# Shaping a minibinder for a helical metal-sensitive regulator

The helices at this site set leucine, isoleucine, methionine and phenylalanine beside lysines and glutamates. A binder must cover the greasy surface while accommodating the charges around it. The target is a metal-sensitive transcriptional regulator from Candidatus Stercoripulliclostridium, possibly one domain of it.

Target sequence: MNEACVNKHEYNADVIKRLKRIEGQIKGIVNMVEDGADCDAVLTQMLAAKGALKTVGNIVIKDHLTHCVKESIERGESDVMEAFSSIIEKFIN

Starting 63-residue binder: DIEEILKKYPNPKDAFDQILIYLIDEIDILIENDSLSEEERKANLKKMKQLLKQLQQVAKMMQ

The predicted pose of the binder on its target:
Amino acid sequence: MNEACVNKHEYNADVIKRLKRIEGQIKGIVNMVEDGADCDAVLTQMLAAKGALKTVGNIVIKDHLTHCVKESIERGESDVMEAFSSIIEKFIN
Amino acid sequence: DIEEILKKYPNPKDAFDQILIYLIDEIDILIENDSLSEEERKANLKKMKQLLKQLQQVAKMMQ
Repeated sequence: MNEACVNKHEYNADVIKRLKRIEGQIKGIVNMVEDGADCDAVLTQMLAAKGALKTVGNIVIKDHLTHCVKESIERGESDVMEAFSSIIEKFIN
Repeated sequence: DIEEILKKYPNPKDAFDQILIYLIDEIDILIENDSLSEEERKANLKKMKQLLKQLQQVAKMMQ
């Protein structure tokens, strides 16, 4: 990943707000485990947090495509396509 | 197919922009569609990779 390209992603208040909401979800799950909550309840909340993180990842990935990957391809940099494909493939498991 | 895209969008810049739109749509499917089978996921990944190659090909025409 191009380090200069990461810095072109200007501050995104929506991504940060969504990540902070997920942080609260994770903290809630920690409390549930500490309190001896049922495994099904814990896993249900983990699935919700996973879904929320997936949505944020979609926002970040699309922003990366339109700002960093697009510019690298326009400059004729071929390695970016393979790196981008690899990240998405790993992200969607 | 790159030839079909260029037939509809003869200006390489317009074709490039349209391929980006197709890529964004494909990424949405890959990430947000929880109903995809493993075969469908593999097919959509292949389509995304093909679109990226087409994007590179059109970019060379813009130079």

All structures and outcomes here are computed predictions, with no experimental testing behind them.

The starting binder, which meets the target mainly through its helices 2 and 3, is the first lead. Each design is built from the current lead and compared with it. Target residues are labelled as such; all others are the binder's.

## 1. N44T/M48I/K53L

In helix 3, N44 makes no stable contact, M48 rests against target S85 and I88, and K53 grazes target M81. The design ranks higher and becomes the current lead.

L53 now packs against target M81, while I48 only brushes target I88, T44 stays free and L45 loses target I92. A hydrophobic neighbour for the methionine may outweigh the lost packing, though no change is tested alone.

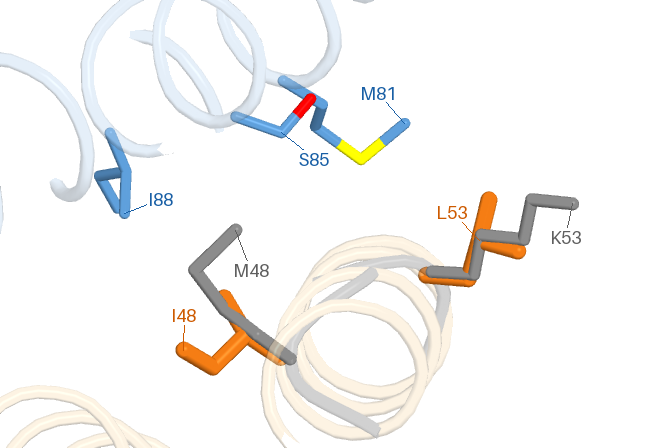
M48I and K53L near target M81, S85 and I88, with old side chains gray, new ones orange and target residues blue. Throughout, dashed lines are the polar contacts of just the one model drawn; only those that persist from model to model count as bonds in the text.

## 2. F16Y/I31Y/L45H

In helix 2, F16 lies against target K70 and E74, and I31 against target K54, N58 and F91; in helix 3, L45 meets target E89. Predicted affinity decreases sharply.

No reliable binding arrangement emerges. Tyrosine may be too bulky at 31, and all three changes add polarity to packing surfaces.

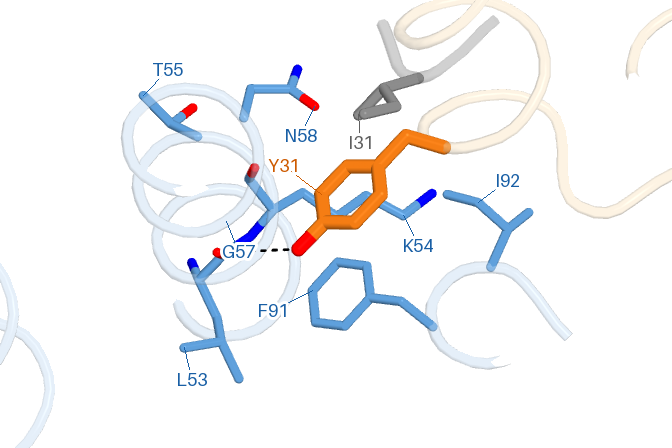
I31Y with target residues including K54, N58 and F91.

## 3. L30W/I31T/Q63Y

L30 in helix 2 touches target I92, I31 covers target K54, N58 and F91, and terminal Q63 hydrogen-bonds to the backbone of target E74. This combination is predicted to be severely damaging.

The binder cannot be placed confidently. Enlarging 30 while making 31 smaller and more polar plausibly spoils their hydrophobic fit.

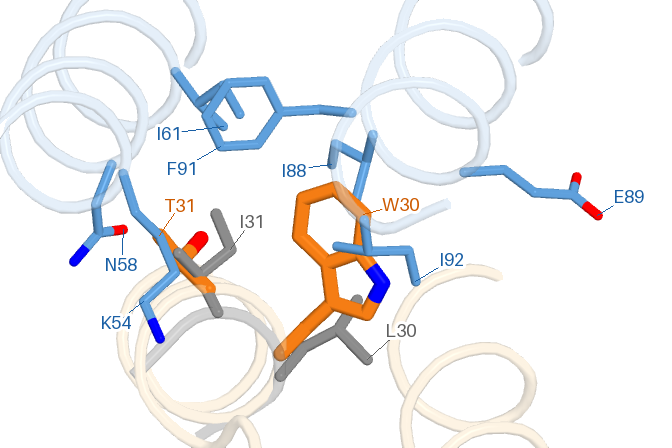
I31T and L30W laid onto the earlier design's pose, near target K54, N58, F91 and I92.

## 4. L23E/L30N/R41F

L23 in helix 2 contacts target L65. Both L30 and helix 3's R41 touch target I92, and R41 also hydrogen-bonds to its backbone. The design is predicted to bind worse.

The binder sits differently: E23 has no lasting partner, N30 skims target T55, and F41 lies against target K54, N58 and F91. Losing two leucines and the arginine's hydrogen bond probably undermines the earlier placement.

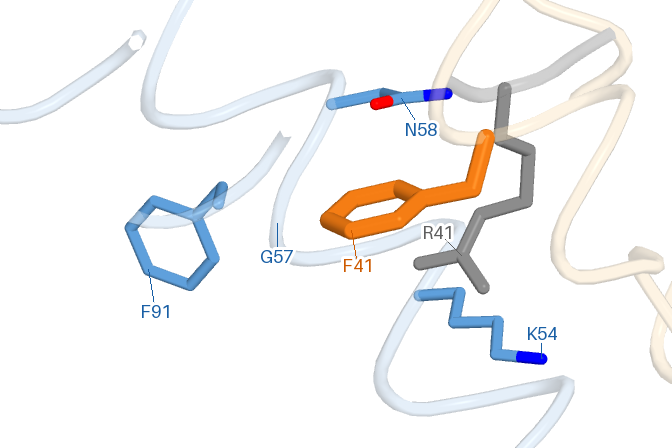
R41F near target K54, N58 and F91, with the old binder laid onto the new pose.

## 5. E32P/R41F/K49R

E32 in helix 2 hydrogen-bonds to target N58, and R41 holds target I92. K49 in helix 3 touches target S85 and forms a salt bridge with target E89. The result ranks far lower.

The modelled complex is too uncertain to assign contacts. Proline may distort helix 2, and phenylalanine's side chain cannot donate a hydrogen bond.

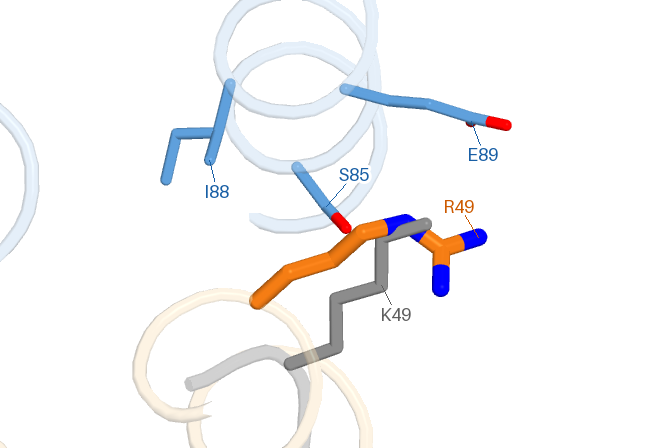
K49R beside target S85, I88 and E89.

## 6. L23I/E32M

L23 sits against target L65, and E32 hydrogen-bonds to target N58. Predicted affinity increases, and both changes enter the current lead.

I23 keeps the contact with target L65, while M32 lies along target K54, T55 and N58. Even polar side chains offer carbon to pack against, so methionine's broader contact may be worth more than the hydrogen bond, although I23 could also contribute.

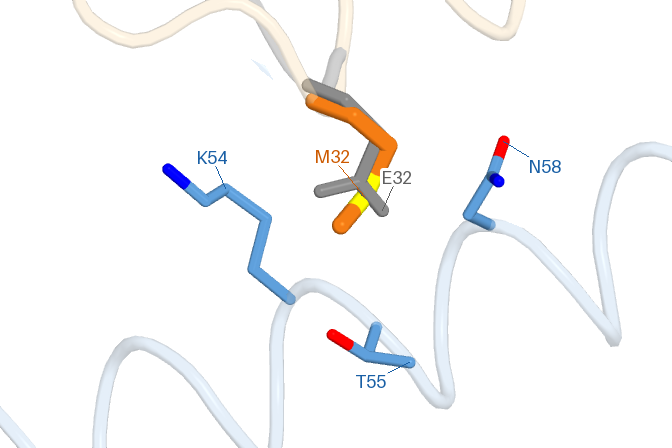
E32M beside target K54, T55 and N58.

## 7. M32K/Q56E

M32 spans target K54, T55 and N58; Q56 in helix 3 meets target M81. The pair is predicted to bind much worse.

K32 brings positive charge close to target K62, whereas E56 retains the packing. Repulsion between lysines is a likely cause, but a cost from the glutamate cannot be excluded.

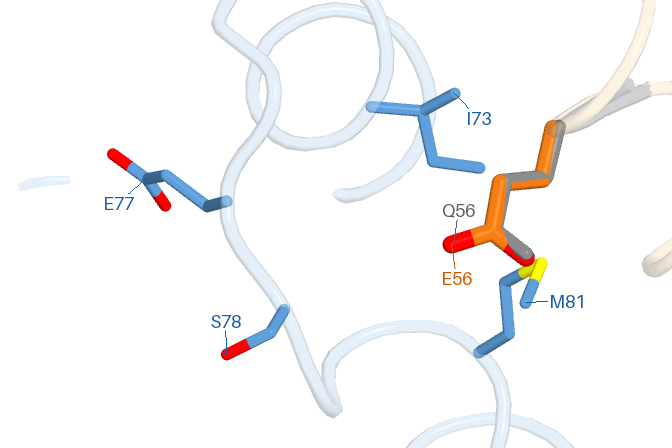
Q56E among target I73, E77, S78 and M81.

## 8. L30R/R41K/Q56N

L30 touches target I92, R41 hydrogen-bonds to that residue's backbone, and Q56 contacts target M81. A large decrease in predicted affinity follows.

R30 disengages, K41 touches target I92 without the hydrogen bond, and N56 still meets target M81. I31 trades target K54 and N58 for target I92, and M32 loses target T55. This suggests that L30 and R41 help position their end of the interface.

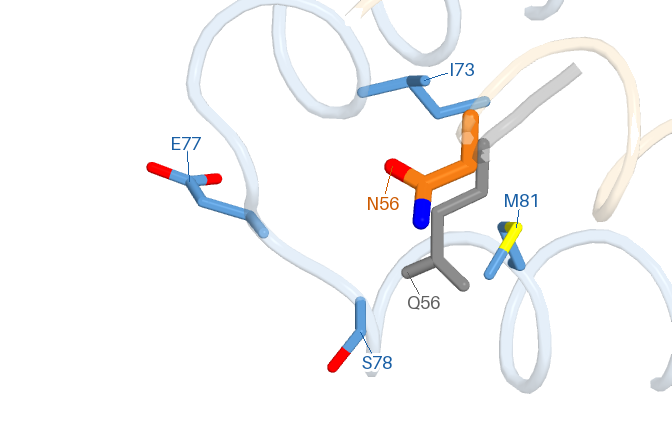
Q56N with target I73, E77, S78 and M81.

## 9. K13R/K47R/L55A

Neither K13 in helix 2 nor K47 in helix 3 has a steady target partner; L55 in helix 3 leans on target I73. The changes are predicted to be advantageous, and all join the current lead.

R13 forms a salt bridge with target E74, while R47 remains free. A55 still touches target I73, now joined by F16, although L20 loses target L65 and L53 loosens from target M81. Arginine's reach and the room left by alanine may both help.

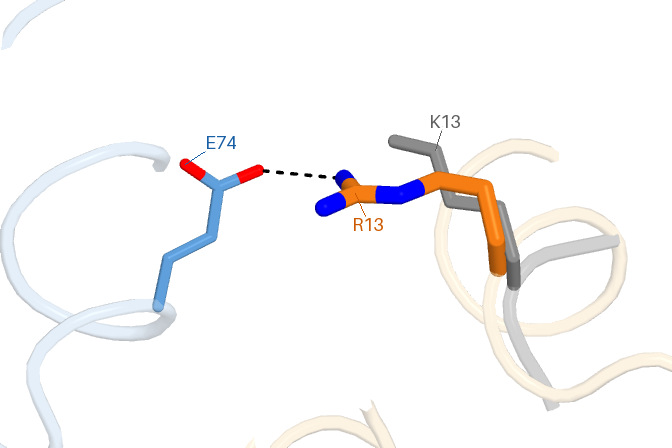
K13R and target E74.

## 10. L53F/A59P

L53 now only grazes target M81, and A59, late in helix 3, nestles against target I73. This design ranks far below the current lead.

F53 adds no real packing, P59 merely brushes target I73 and E74, and K49 loses its salt bridge, though I24 gains target K62. Proline lacks a backbone amide hydrogen and probably disturbs the helix.

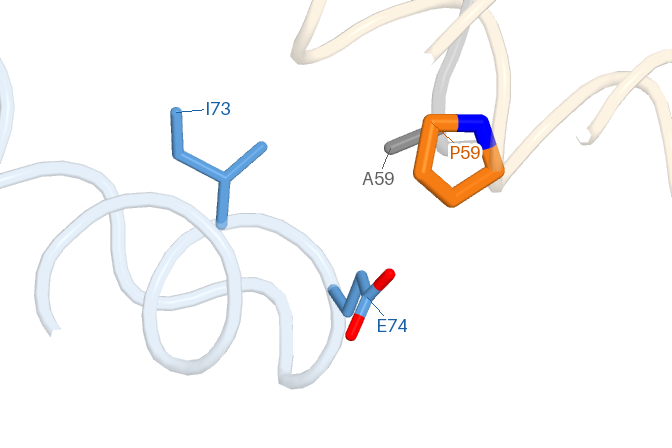
A59P near target I73 and E74.

## 11. I24L/Q56R

I24 in helix 2 touches target T66, and Q56 touches target M81. The changes are predicted to be tolerated, without clear gain, so the current lead stays.

L24 reaches target K62, L65 and T66, and R56 keeps target M81. Wider contact need not improve predicted binding.

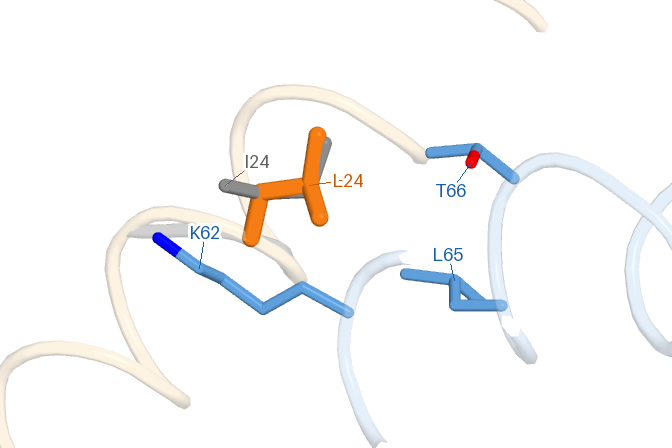
I24L beside target K62, L65 and T66.

## 12. F16N/D34W/A55Y

F16 covers target K70, I73 and E74, loop residue D34 forms a salt bridge with target K54, and A55 meets target I73. Predicted binding is far worse.

N16 loses contact and W34 scarcely reaches target K54. Y55 takes over F16's partners and hydrogen-bonds to target E74, but other packing shifts and K49's salt bridge breaks. The tyrosine apparently cannot repay the combined losses.

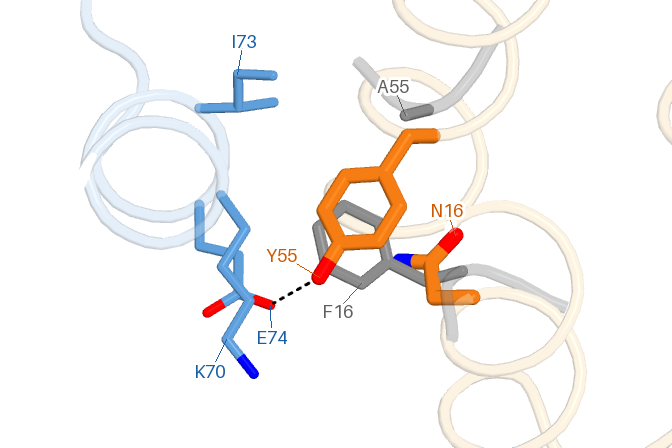
A55Y and F16N near target K70, I73 and E74.

## 13. D28E/I48V/A59R

D28 in helix 2 hydrogen-bonds to target N58 and pairs with target K62. I48 skims target I88, and A59 contacts target I73. Together the changes are predicted to be highly damaging.

E28 and V48 preserve their contacts, while R59 keeps target I73 and adds packing and a backbone hydrogen bond at target E74. The contacts do not explain this result.

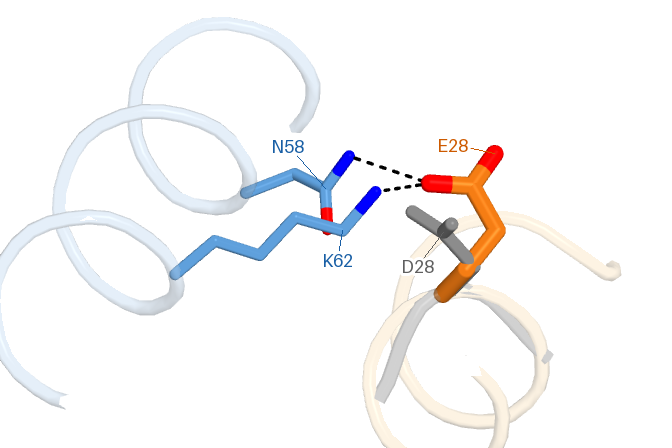
D28E with target N58 and K62.

## 14. L52K/A55Q

In helix 3, L52 lies against target M81 and F84, and A55 against target I73. Predicted affinity decreases steeply.

No dependable pose is found. Burying charged or polar groups against this hydrophobic patch would cost them their water, a plausible reason for the decline.

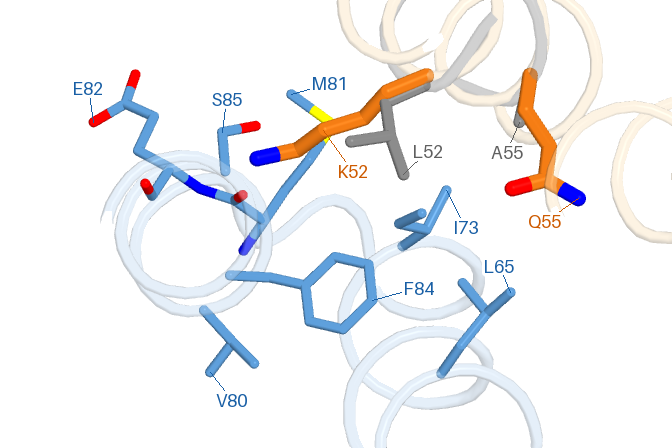
L52K and A55Q laid onto the earlier design's pose, near target I73, M81 and F84.

## 15. I24L/N33D/Q56R

I24 contacts target T66, Q56 contacts target M81, and loop residue N33 has no stable partner. The design ranks about level with the current lead and is not kept.

L24 and R56 behave as in design 11. D33 stays off the target, which may be why its charge matters little.

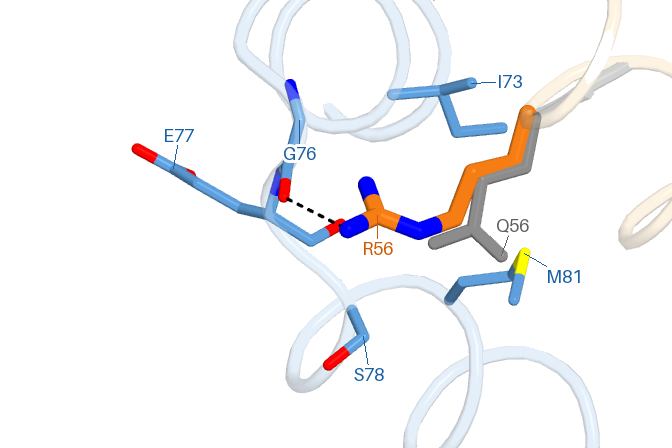
Q56R near target I73, E77 and M81.

## 16. D1S/I24L/E39D

Terminal D1 and helix 3's E39 make no lasting target contact, while I24 meets target T66. Predicted affinity is essentially unchanged, and the current lead stands.

L24 again adds target K62 and L65. S1 and D39 remain unengaged, consistent with their having little influence.

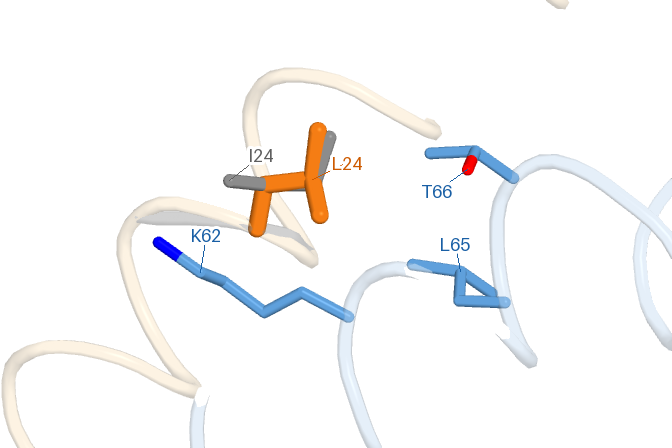
I24L with target K62, L65 and T66.

## What this target wants from a binder

Design 9 is the best overall, carrying K13R/L23I/E32M/N44T/K47R/M48I/K53L/L55A. It ranks far higher than the start, and its interface is confidently modelled.

Final sequence: DIEEILKKYPNPRDAFDQILIYIIDEIDILIMNDSLSEEERKATLKRIKQLLLQAQQVAKMMQ

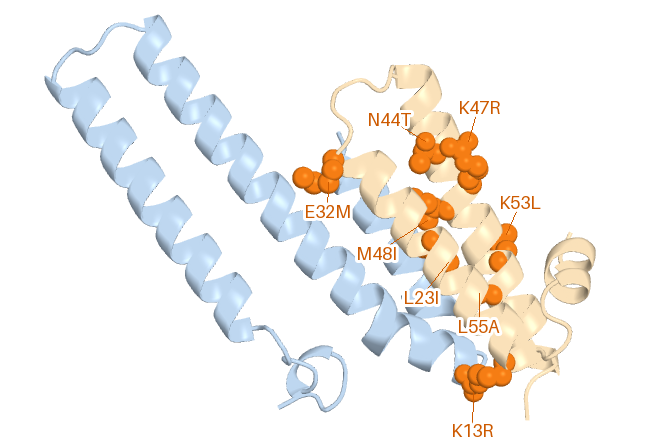
The whole final complex, with the target pale blue, the binder pale orange and side chains that differ from the start as orange spheres.

Because changes come in groups, preferences at single positions are inferences. The predictions favor a hydrophobic face on helix 2: F16 over target K70 and I73, L20 by target K70, I23 on target L65, I27 on target I61, F84 and I88, and L30 and I31 by target I92 and F91. Flexible, uncharged M32 extends this face. On helix 3, they favor leucine at 52 against target M81 and F84, and small alanines at 55 and 59 beside target I73.

Around this core, they favor complementary charges: R13 with target E74, D28 with target K62, D34 with target K54 and K49 with target E89, along with R41's hydrogen bond to the backbone of target I92. Leucine at 24 and arginine at 56 appear tolerated.

The predictions disfavor designs with proline in the binding helices, lysine at 32 near target K62, polar replacements at 16, 23, 30, 31 or 52, or bulky aromatics at 30 and 31.